# Fitting a minibinder to methylmalonyl-CoA epimerase

A surface that mixes greasy and charged side chains poses a chemical problem: a binder has to cover the nonpolar patches without stripping water from charges that it cannot pair. This site on bacterial methylmalonyl-CoA epimerase is such a surface, with strands and helices that set phenylalanine, isoleucine and leucine among histidine, glutamate and lysine.

Target sequence: MKPPKQIEHIGIAVTDLNQSVEFYTNFLGFKLLGFEHIESEKVRVAFLEIGETRLELLEATSSDSPINHFIEKRGEGIHHIAFQVDNVVERLNFLKEQGIKLIHEIPKEGAHGNLVAFLNPKSTNGVLLEFCQPRLTDNEENH

Starting sequence of the 68-residue minibinder: MSENPKEFSFADLKAVGEEEGVEEAQALFDRRQAKAFAKYPGSRRMRLKWSIIVKLLAYYVMEVKLGF

Here is the predicted structure of the unmutated complex.
């Protein structure tokens, strides 16, 4: 089984998105790629570039946002880490064969074949780890 | 209060999870994500929205099933 290809992104929950973006860009030298507001989820996201991966800073836009729930329970910090893998199904099957309990046995699938699956944080030191399989796995050219 | 028509969100999944169980919430996620992607093929905004929802669902399932 091949190792994960790379970290695809790291999600970080923050209480003040603009203040954090200023710190990361002005003092740590990250490049801001942009912002997105996911109104339905009451979340704002800032994307910061780092090599072939990125940071996603996540801010709740109201007190009933799931990100606010996360911060109230656990504080600011890493929300999840996504690892790019070649084959999510193969990895889930291997973990199942090793007796590792899974939260779901079949990856979540998008309309275009993008697959994701999550590991139990009790097995990964309290961090939500995600496997991410890119949509175009065969004959895919580097995009 | 007059607002935009209610858009499908993680809150809808959580409501189903609390009423019918996390397995039903995950099934609802699959159906509604597929519907959204079919309706807006290639939409960057839709992909981003659903990439956030799946993480929120994963955390919810963890809290409910595992007490995390």
């Amino acid at each position: 089984m091949k190792p994960p290809k790379q970290i695809e992104h790291i999600g970080i929950a923050v209480t003040d998105l603009n203040q954090s973006v200023e710190f990361y860009t002005n003092f740590l030298g990250f490049k801001l790629l942009g912002f997105e507001h996911i109104e339905s989820e009451k979340v704002r996201v800032a994307f910061l570039e780092i090599g072939e991966t990125r940071l996603e800073l996540l801010e709740a836009t109201s007190s009933d946002s799931p990100i606010n729930h996360f911060i109230e329970k656990r504080g600011e910090g890493i929300h999840h880490i996504a690892f790019q893998v070649d084959n999510v199904v193969e990895r889930l099957n291997f973990l199942k064969e090793q007796g590792i309990k899974l939260i779901h046995e079949i990856p979540k699938e998008g309309a275009h074949g993008n697959l994701v699956a999550f590991l139990n944080p009790k097995s990964t030191n309290g961090v939500l780890l995600e496997f991410c399989q890119p949509r175009l796995t065969d004959n895919e050219e580097n995009h | 209060m007059s607002e935009n028509p209610k858009e499908f969100s993680f809150a809808d999944l959580k409501a189903v999870g609390e009423e019918e169980g996390v397995e039903e919430a995950q099934a609802l996620f699959d159906r509604r994500q597929a519907k959204a992607f079919a309706k807006y093929p290639g939409s960057r905004r839709m992909r981003l929205k659903w990439s956030i929802i799946v993480k929120l669902l994963a955390y919810y399932v963890m809290e409910v099933k595992l007490g995390f």

All structures and binding outcomes described here were computed, and none was measured.

In the starting design, the binder's third helix made most of the contacts, assisted by the second helix and residues near both ends of the chain. Each round applied several substitutions together to the current lead, meaning the best design so far. Substitutions always refer to the binder.

## The third helix and its flanks

Round 1 combined R47E, L56M and E63Y in the third helix. R47 had rested against target H112 and L56 against target P66, while E63 had formed a hydrogen bond to target H69 and a salt bridge with target K73. The variant was predicted to bind worse than the start. It could not be placed reliably on the target, so its contacts were unknown, though losing the charge that paired with K73 was one plausible cost.

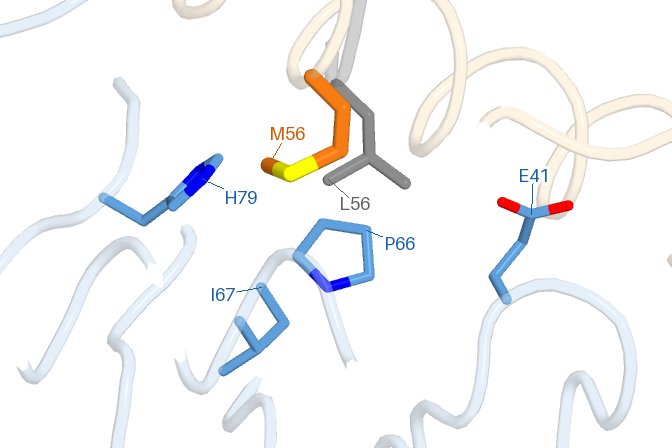
L56M near target E41, P66, I67 and H79, with the old side chain in gray, the new one in orange and target residues in blue. The close-ups each come from a single predicted structure, whose polar contacts are dashed; only those that persist from model to model count as bonds in the text.

Round 2 tried D30Y in the second helix with K49I and I53K in the third. D30 had paired with the charge of target K108, K49 had lain against target I38, and I53 against target E41. Predicted binding was far weaker, and no dependable binding mode emerged. Exchanging charged and uncharged side chains at all three positions may have upset the pattern of polarity facing the target.

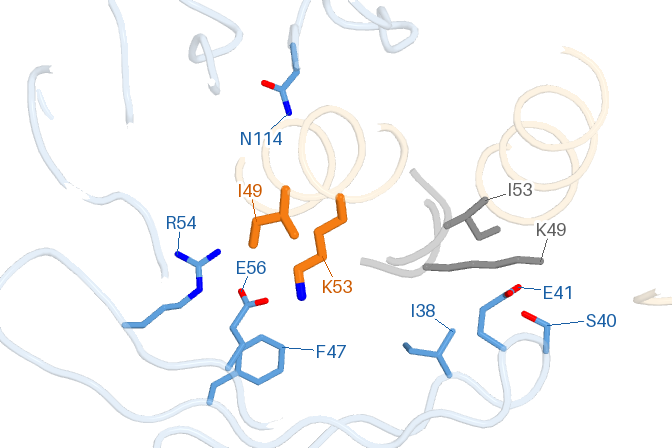
K49I and I53K, overlaid on the starting pose, with target residues including I38, S40 and E41.

Round 3 paired E7W, in the opening loop, with K65E, late in the third helix. E7 had contacted target S40, and K65 had only grazed target I103. The pair was expected to reduce affinity greatly, leaving the start as the current lead. No trustworthy complex was obtained, and the modest original contacts did not explain so large a loss.

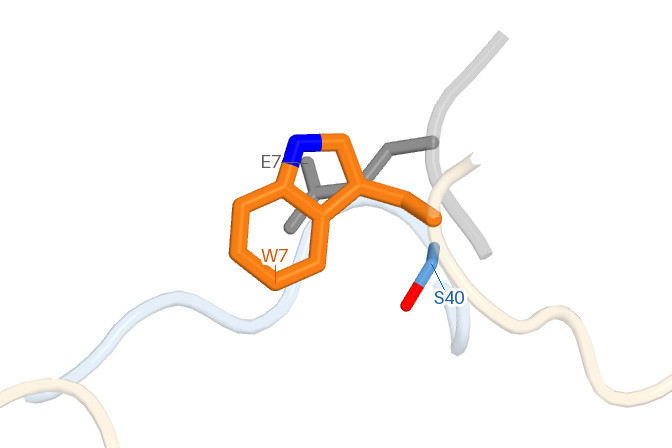
E7W beside target S40.

## The pocket around target P66 and I67

Round 4 made R45Q, V54S and L56F, all in the third helix. R45 had brushed target H37, V54 had packed against target K108, V116 and F118, and L56 had leaned on target P66. This variant was predicted to bind far better and became the current lead, carrying all three substitutions forward.

F56 kept the contact with P66 and also reached target E41, V43, I67 and H79. S54 retained only target F118, and Q45 lightly touched target E36. In the second helix, binder F29 and D30 let go of target K108, D30 met target P107, and binder Q26 gained a hydrogen bond to the backbone of target I103 and contact with H104. The broad phenyl ring probably filled a pocket that leucine had left partly empty, although its contribution was not isolated.

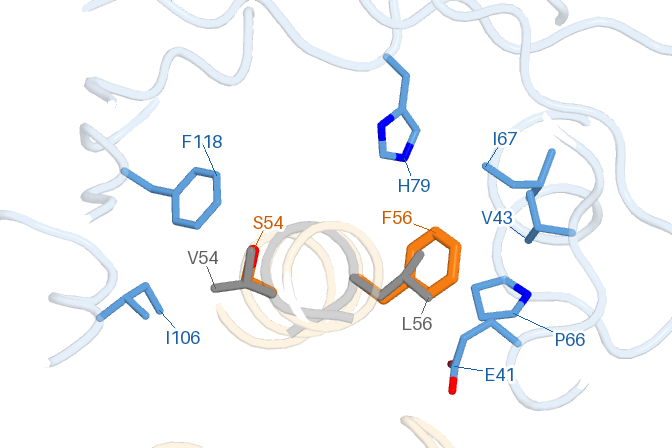
L56F and V54S among target E41, V43, P66, I67, H79, I106 and F118.

## The second helix and the target loop around H104

Round 5 brought together F29W, D30L and I52V. In the second helix, F29 had packed against target H104 and I106, while D30 had hydrogen-bonded to H104 and touched P107. I52, in the third helix, had contacted target I38 and E41. Predicted binding was much weaker than for the current lead, with no reliable placement. Leucine could not supply aspartate's hydrogen bond, and a larger ring at 29 or a shorter branch at 52 may also have spoiled the fit.

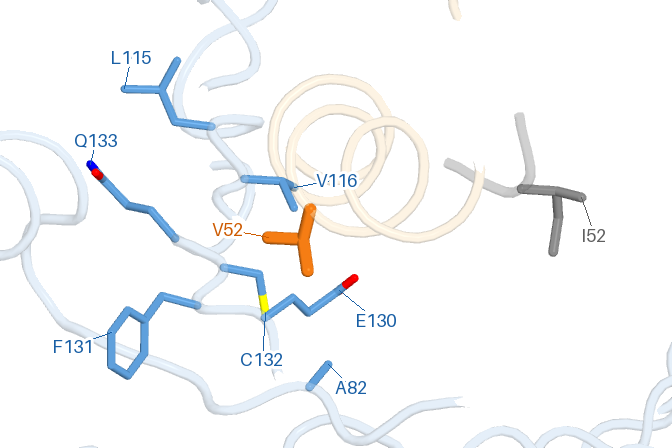
I52V, overlaid on the current lead's pose, with target residues including V116, E130 and C132.

Round 6 tested D30S, R47V and V61P. D30 had engaged target H104 and P107, R47 had sat against the similarly charged target R135, and V61 had covered target I103. The set was expected to reduce affinity sharply, and its bound arrangement was uncertain. Proline lacks the backbone hydrogen that a helix needs, so damage to the third helix may have outweighed any relief of charge repulsion.

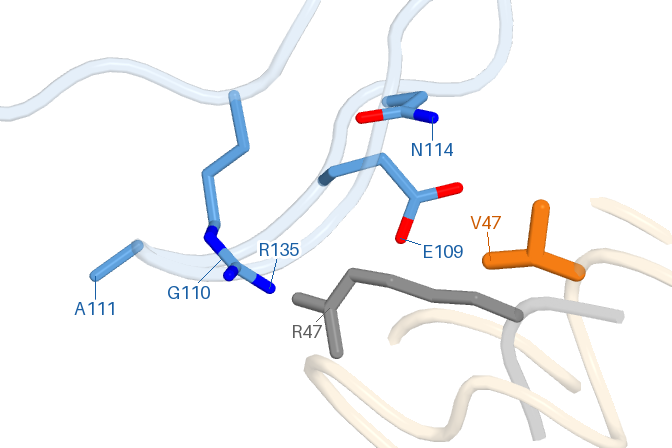
R47V near target E109, G110, A111, N114 and R135.

Round 7 introduced D30H and A34K in the second helix and P41S in the following loop. Of the old residues, only D30 had touched the target steadily, at H104 and P107. The variant was predicted to bind far worse and had no well-defined position on the target. Removing an acid and adding a base near target K108 may have been unfavorable, as may loosening the loop by removing its proline.

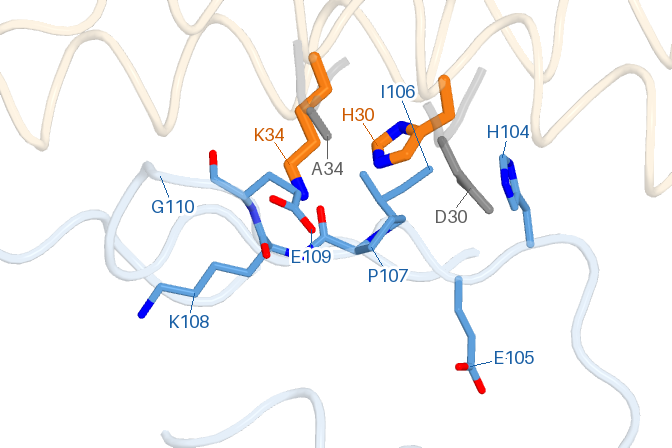
D30H and A34K, overlaid on the current lead's pose, along target residues H104 to G110.

## The binder's tail and the target's strands

Round 8 placed arginines in the third helix and the tail through L57R and F68R. L57 had skimmed target H104, while F68 had packed against target P121 and K122 and hydrogen-bonded through its backbone to target R74. Predicted binding was far weaker, and the new contacts could not be assigned. Arginine at 68 may have been repelled by its basic surroundings, or a charge at 57 may have disturbed the binder's own packing.

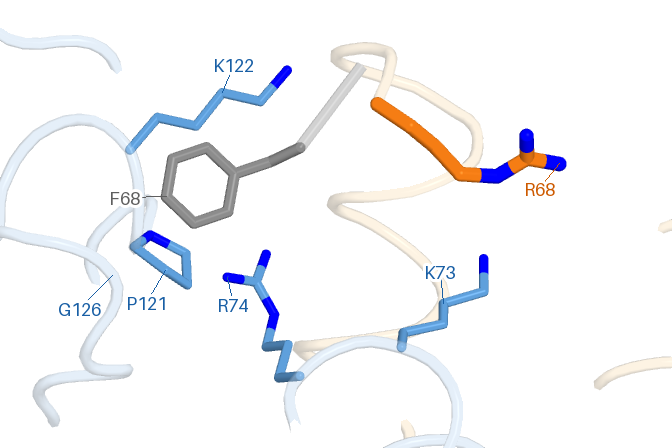
F68R with target K73, R74, P121, K122 and G126.

Round 9 combined I52Y with F68Q, changing the isoleucine that lay against target I38 and E41 and the same tail residue beside target P121 and K122. Predicted binding was about the same, so the current lead stayed. Y52 packed against target I38, L58 and H80 and hydrogen-bonded to target E56, whereas Q68 made no lasting contact. Among other shifts, binder D30 regained its salt bridge with target K108. A gain on the strands may have offset a loss at the tail, or both changes may have mattered little.

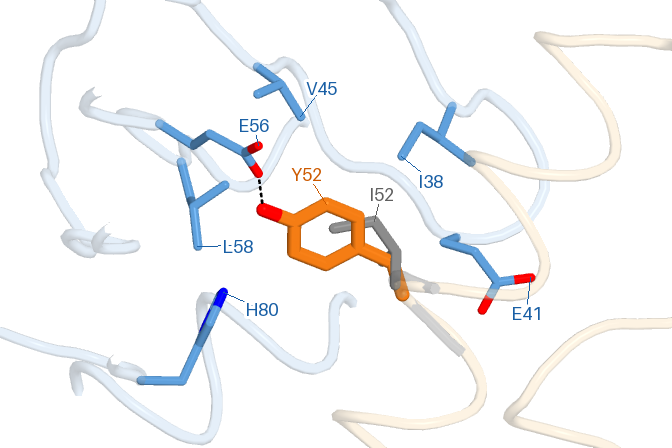
I52Y among target I38, E41, V45, E56, L58 and H80.

Round 10 made R47G and L48K early in the third helix. R47 had adjoined target R135, and L48 had nestled against target E36, I38 and F47. These substitutions were expected to reduce affinity greatly, and they yielded no credible complex. Lysine probably suited that partly greasy patch less well than leucine, and flexible glycine may have frayed the helix.

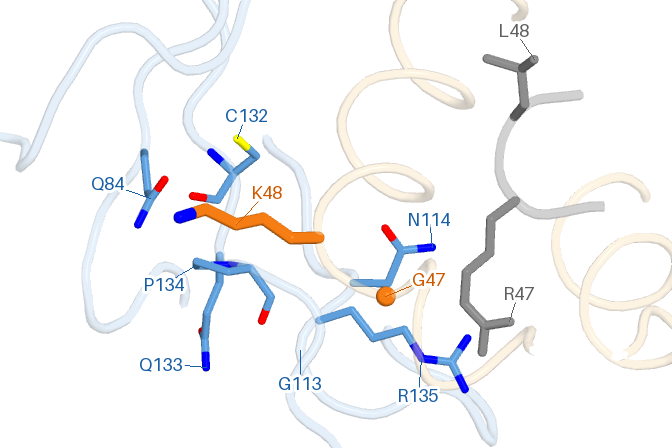
R47G and L48K, overlaid on the current lead's pose, with target residues including N114, Q133 and R135.

Round 11 paired F8W with K55A. F8, in the opening loop, had made glancing contact with target S40 and E41. K55 had stretched from the third helix past target H79, H80 and F118 to form a salt bridge with E130. Predicted affinity was essentially unchanged, and neither substitution was kept.

A55 still touched H80 and F118, W8 remained peripheral, and binder K49 gained a hydrogen bond to target S40, while binder I52 and S54 lost some packing. The salt bridge may have been worth little overall, since pairing charges in an interface first requires removing their water.

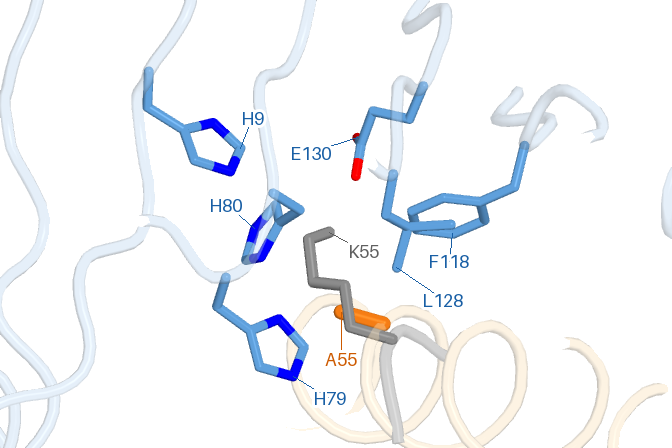
K55A with target H9, H79, H80, F118, L128 and E130.

## The middle of the third helix

Round 12 tried Q33V, F56T and L57P. Q33 had grazed target I106 and P107, F56 had occupied the pocket by target P66 and I67, and L57 had brushed target H104. The variant was predicted to bind much worse, and its position on the target was unresolved. Threonine was probably too small for the pocket, but a proline in mid-helix could equally have caused the loss.

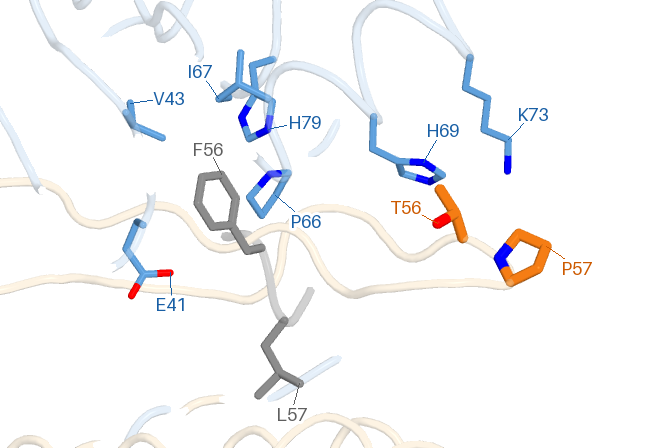
F56T and L57P, overlaid on the current lead's pose, with target residues including V43, P66, I67 and H79.

Round 13 combined G42Y with Y59W. G42, in a loop, had no regular partner on the target. Y59 had packed against target F70, R74, H79 and L128 and hydrogen-bonded to the backbone of H79. Predicted binding was far weaker, without a dependable structure to inspect. Tryptophan is bulkier and lacks tyrosine's hydroxyl, so it may have fitted poorly, though the loop may also have needed glycine's flexibility.

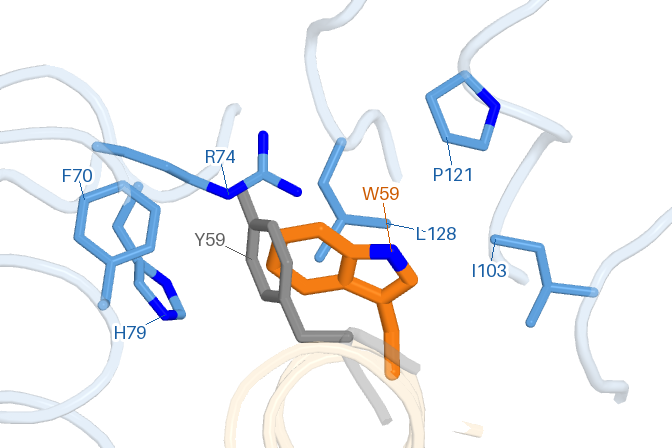
Y59W, overlaid on the current lead's pose, with target residues including F70, R74, H79 and L128.

Round 14 tested Q33H, F37L and I53K. Q33 had lightly touched target I106 and P107, F37 had skimmed target E109 and N114, and I53 had rested on target E41. Together they were expected to reduce affinity by a large margin.

K53 did form a salt bridge with E41, but H33 and L37 made no stable contacts. Binder Q26 also lost its hydrogen bond to target I103, and Y59 its contact with target R74. The new charge pair apparently could not repay the other changes. Both variants containing I53K fared badly, although neither tested it alone.

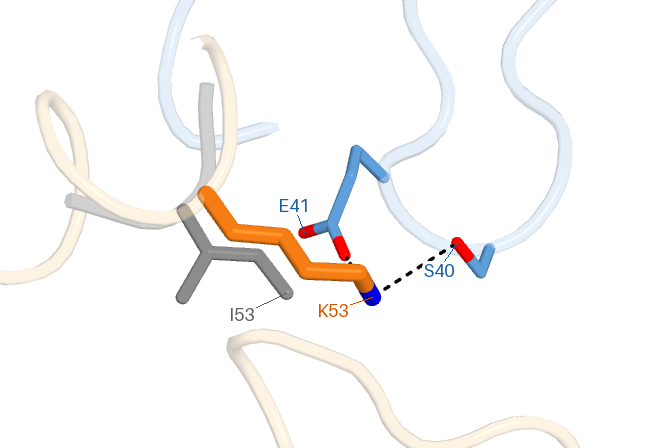
I53K beside target S40 and E41.

## The rim around target P121 and K122

Round 15 paired F37V in the second helix with L66F at the end of the third. Both old contacts had been faint, F37 with target E109 and N114, and L66 with target N120, P121 and K122. The pair was expected to enhance affinity, and both substitutions passed into the current lead.

F66 packed against K122 and hydrogen-bonded to it through the binder's backbone, while V37 had no persistent contact. Binder K49 gained a hydrogen bond to target S40, and I52 lost contact with target I38. An aromatic ring can lie along the hydrocarbon stem of a lysine, which may explain the gain, though a contribution from V37 could not be excluded.

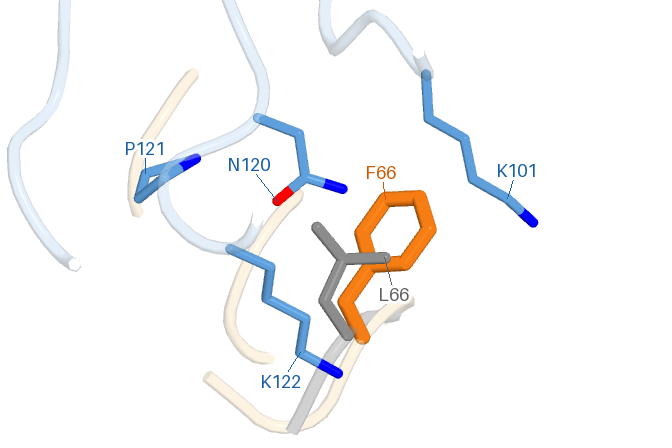
L66F with target K101, N120, P121 and K122.

Round 16 made K6R, Q26N and M62F. K6, in the opening loop, had brushed target S40. Q26 had hydrogen-bonded to the backbone of target I103, and M62, in the third helix, had packed against target I103 and P121. Predicted binding was about level with the current lead, which was retained.

F62 additionally reached target F118, L119, N120 and L128, and R6 stayed marginal. The shorter N26 lost the backbone hydrogen bond, while binder F29 and D30 lost their hold on target H104 and F29 met target K108. Wider packing at 62 may have been balanced by a looser second helix.

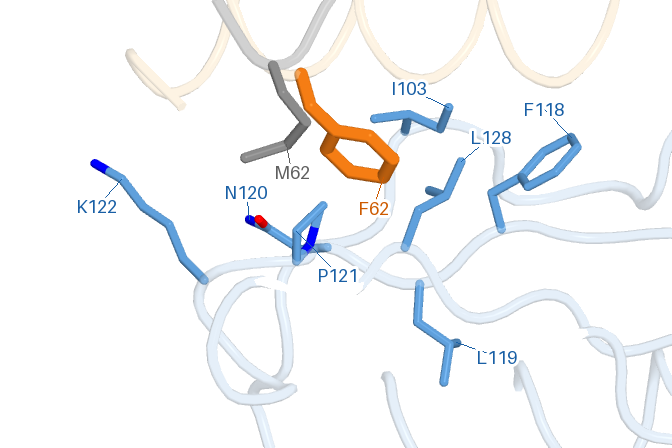
M62F among target I103, F118, L119, N120, P121, K122 and L128.

## The whole interface

The best design was that of round 15, carrying F37V, R45Q, V54S, L56F and L66F. It was predicted to bind far better than the start, and its interface was modelled with confidence.

Final sequence: MSENPKEFSFADLKAVGEEEGVEEAQALFDRRQAKAVAKYPGSRQMRLKWSIISKFLAYYVMEVKFGF

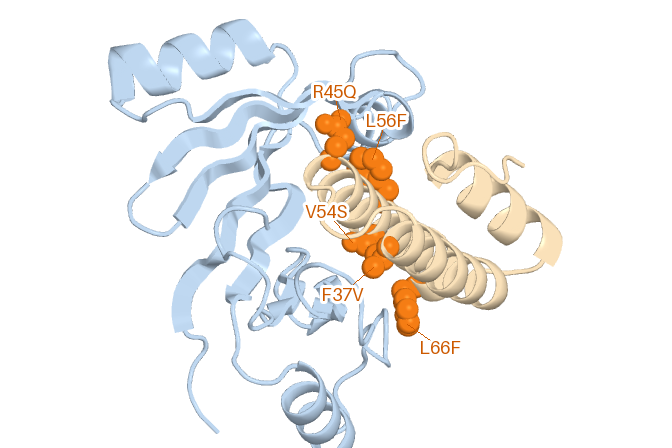
The final complex, with the target in pale blue, the binder in pale orange and side chains that differ from the start as orange spheres.

The predictions favored an unbroken third helix with well-fitted nonpolar side chains: F56 in the pocket by target P66 and I67, Y59 against target F70 and H79, L48 on target I38 and F47, and F66 along target K122. Polar contacts bordered this core, with binder Q26 and D30 holding the target loop at I103 and H104, and binder E63 meeting target H69 and K73. Binder positions 52, 55, 62 and 68 each accepted a quite different side chain in at least one combination, without a net predicted gain.

The predictions disfavored variants with proline in the third helix, positive charges in place of nonpolar residues at 48, 53 or 57, threonine at 56, tryptophan at 59, or any tested replacement of D30. Because those substitutions always came with others, each warning is an inference. Overall, the models preferred aromatic packing at 56 and 66 with the surrounding hydrogen bonds preserved, and an added salt bridge was no assurance of stronger predicted binding.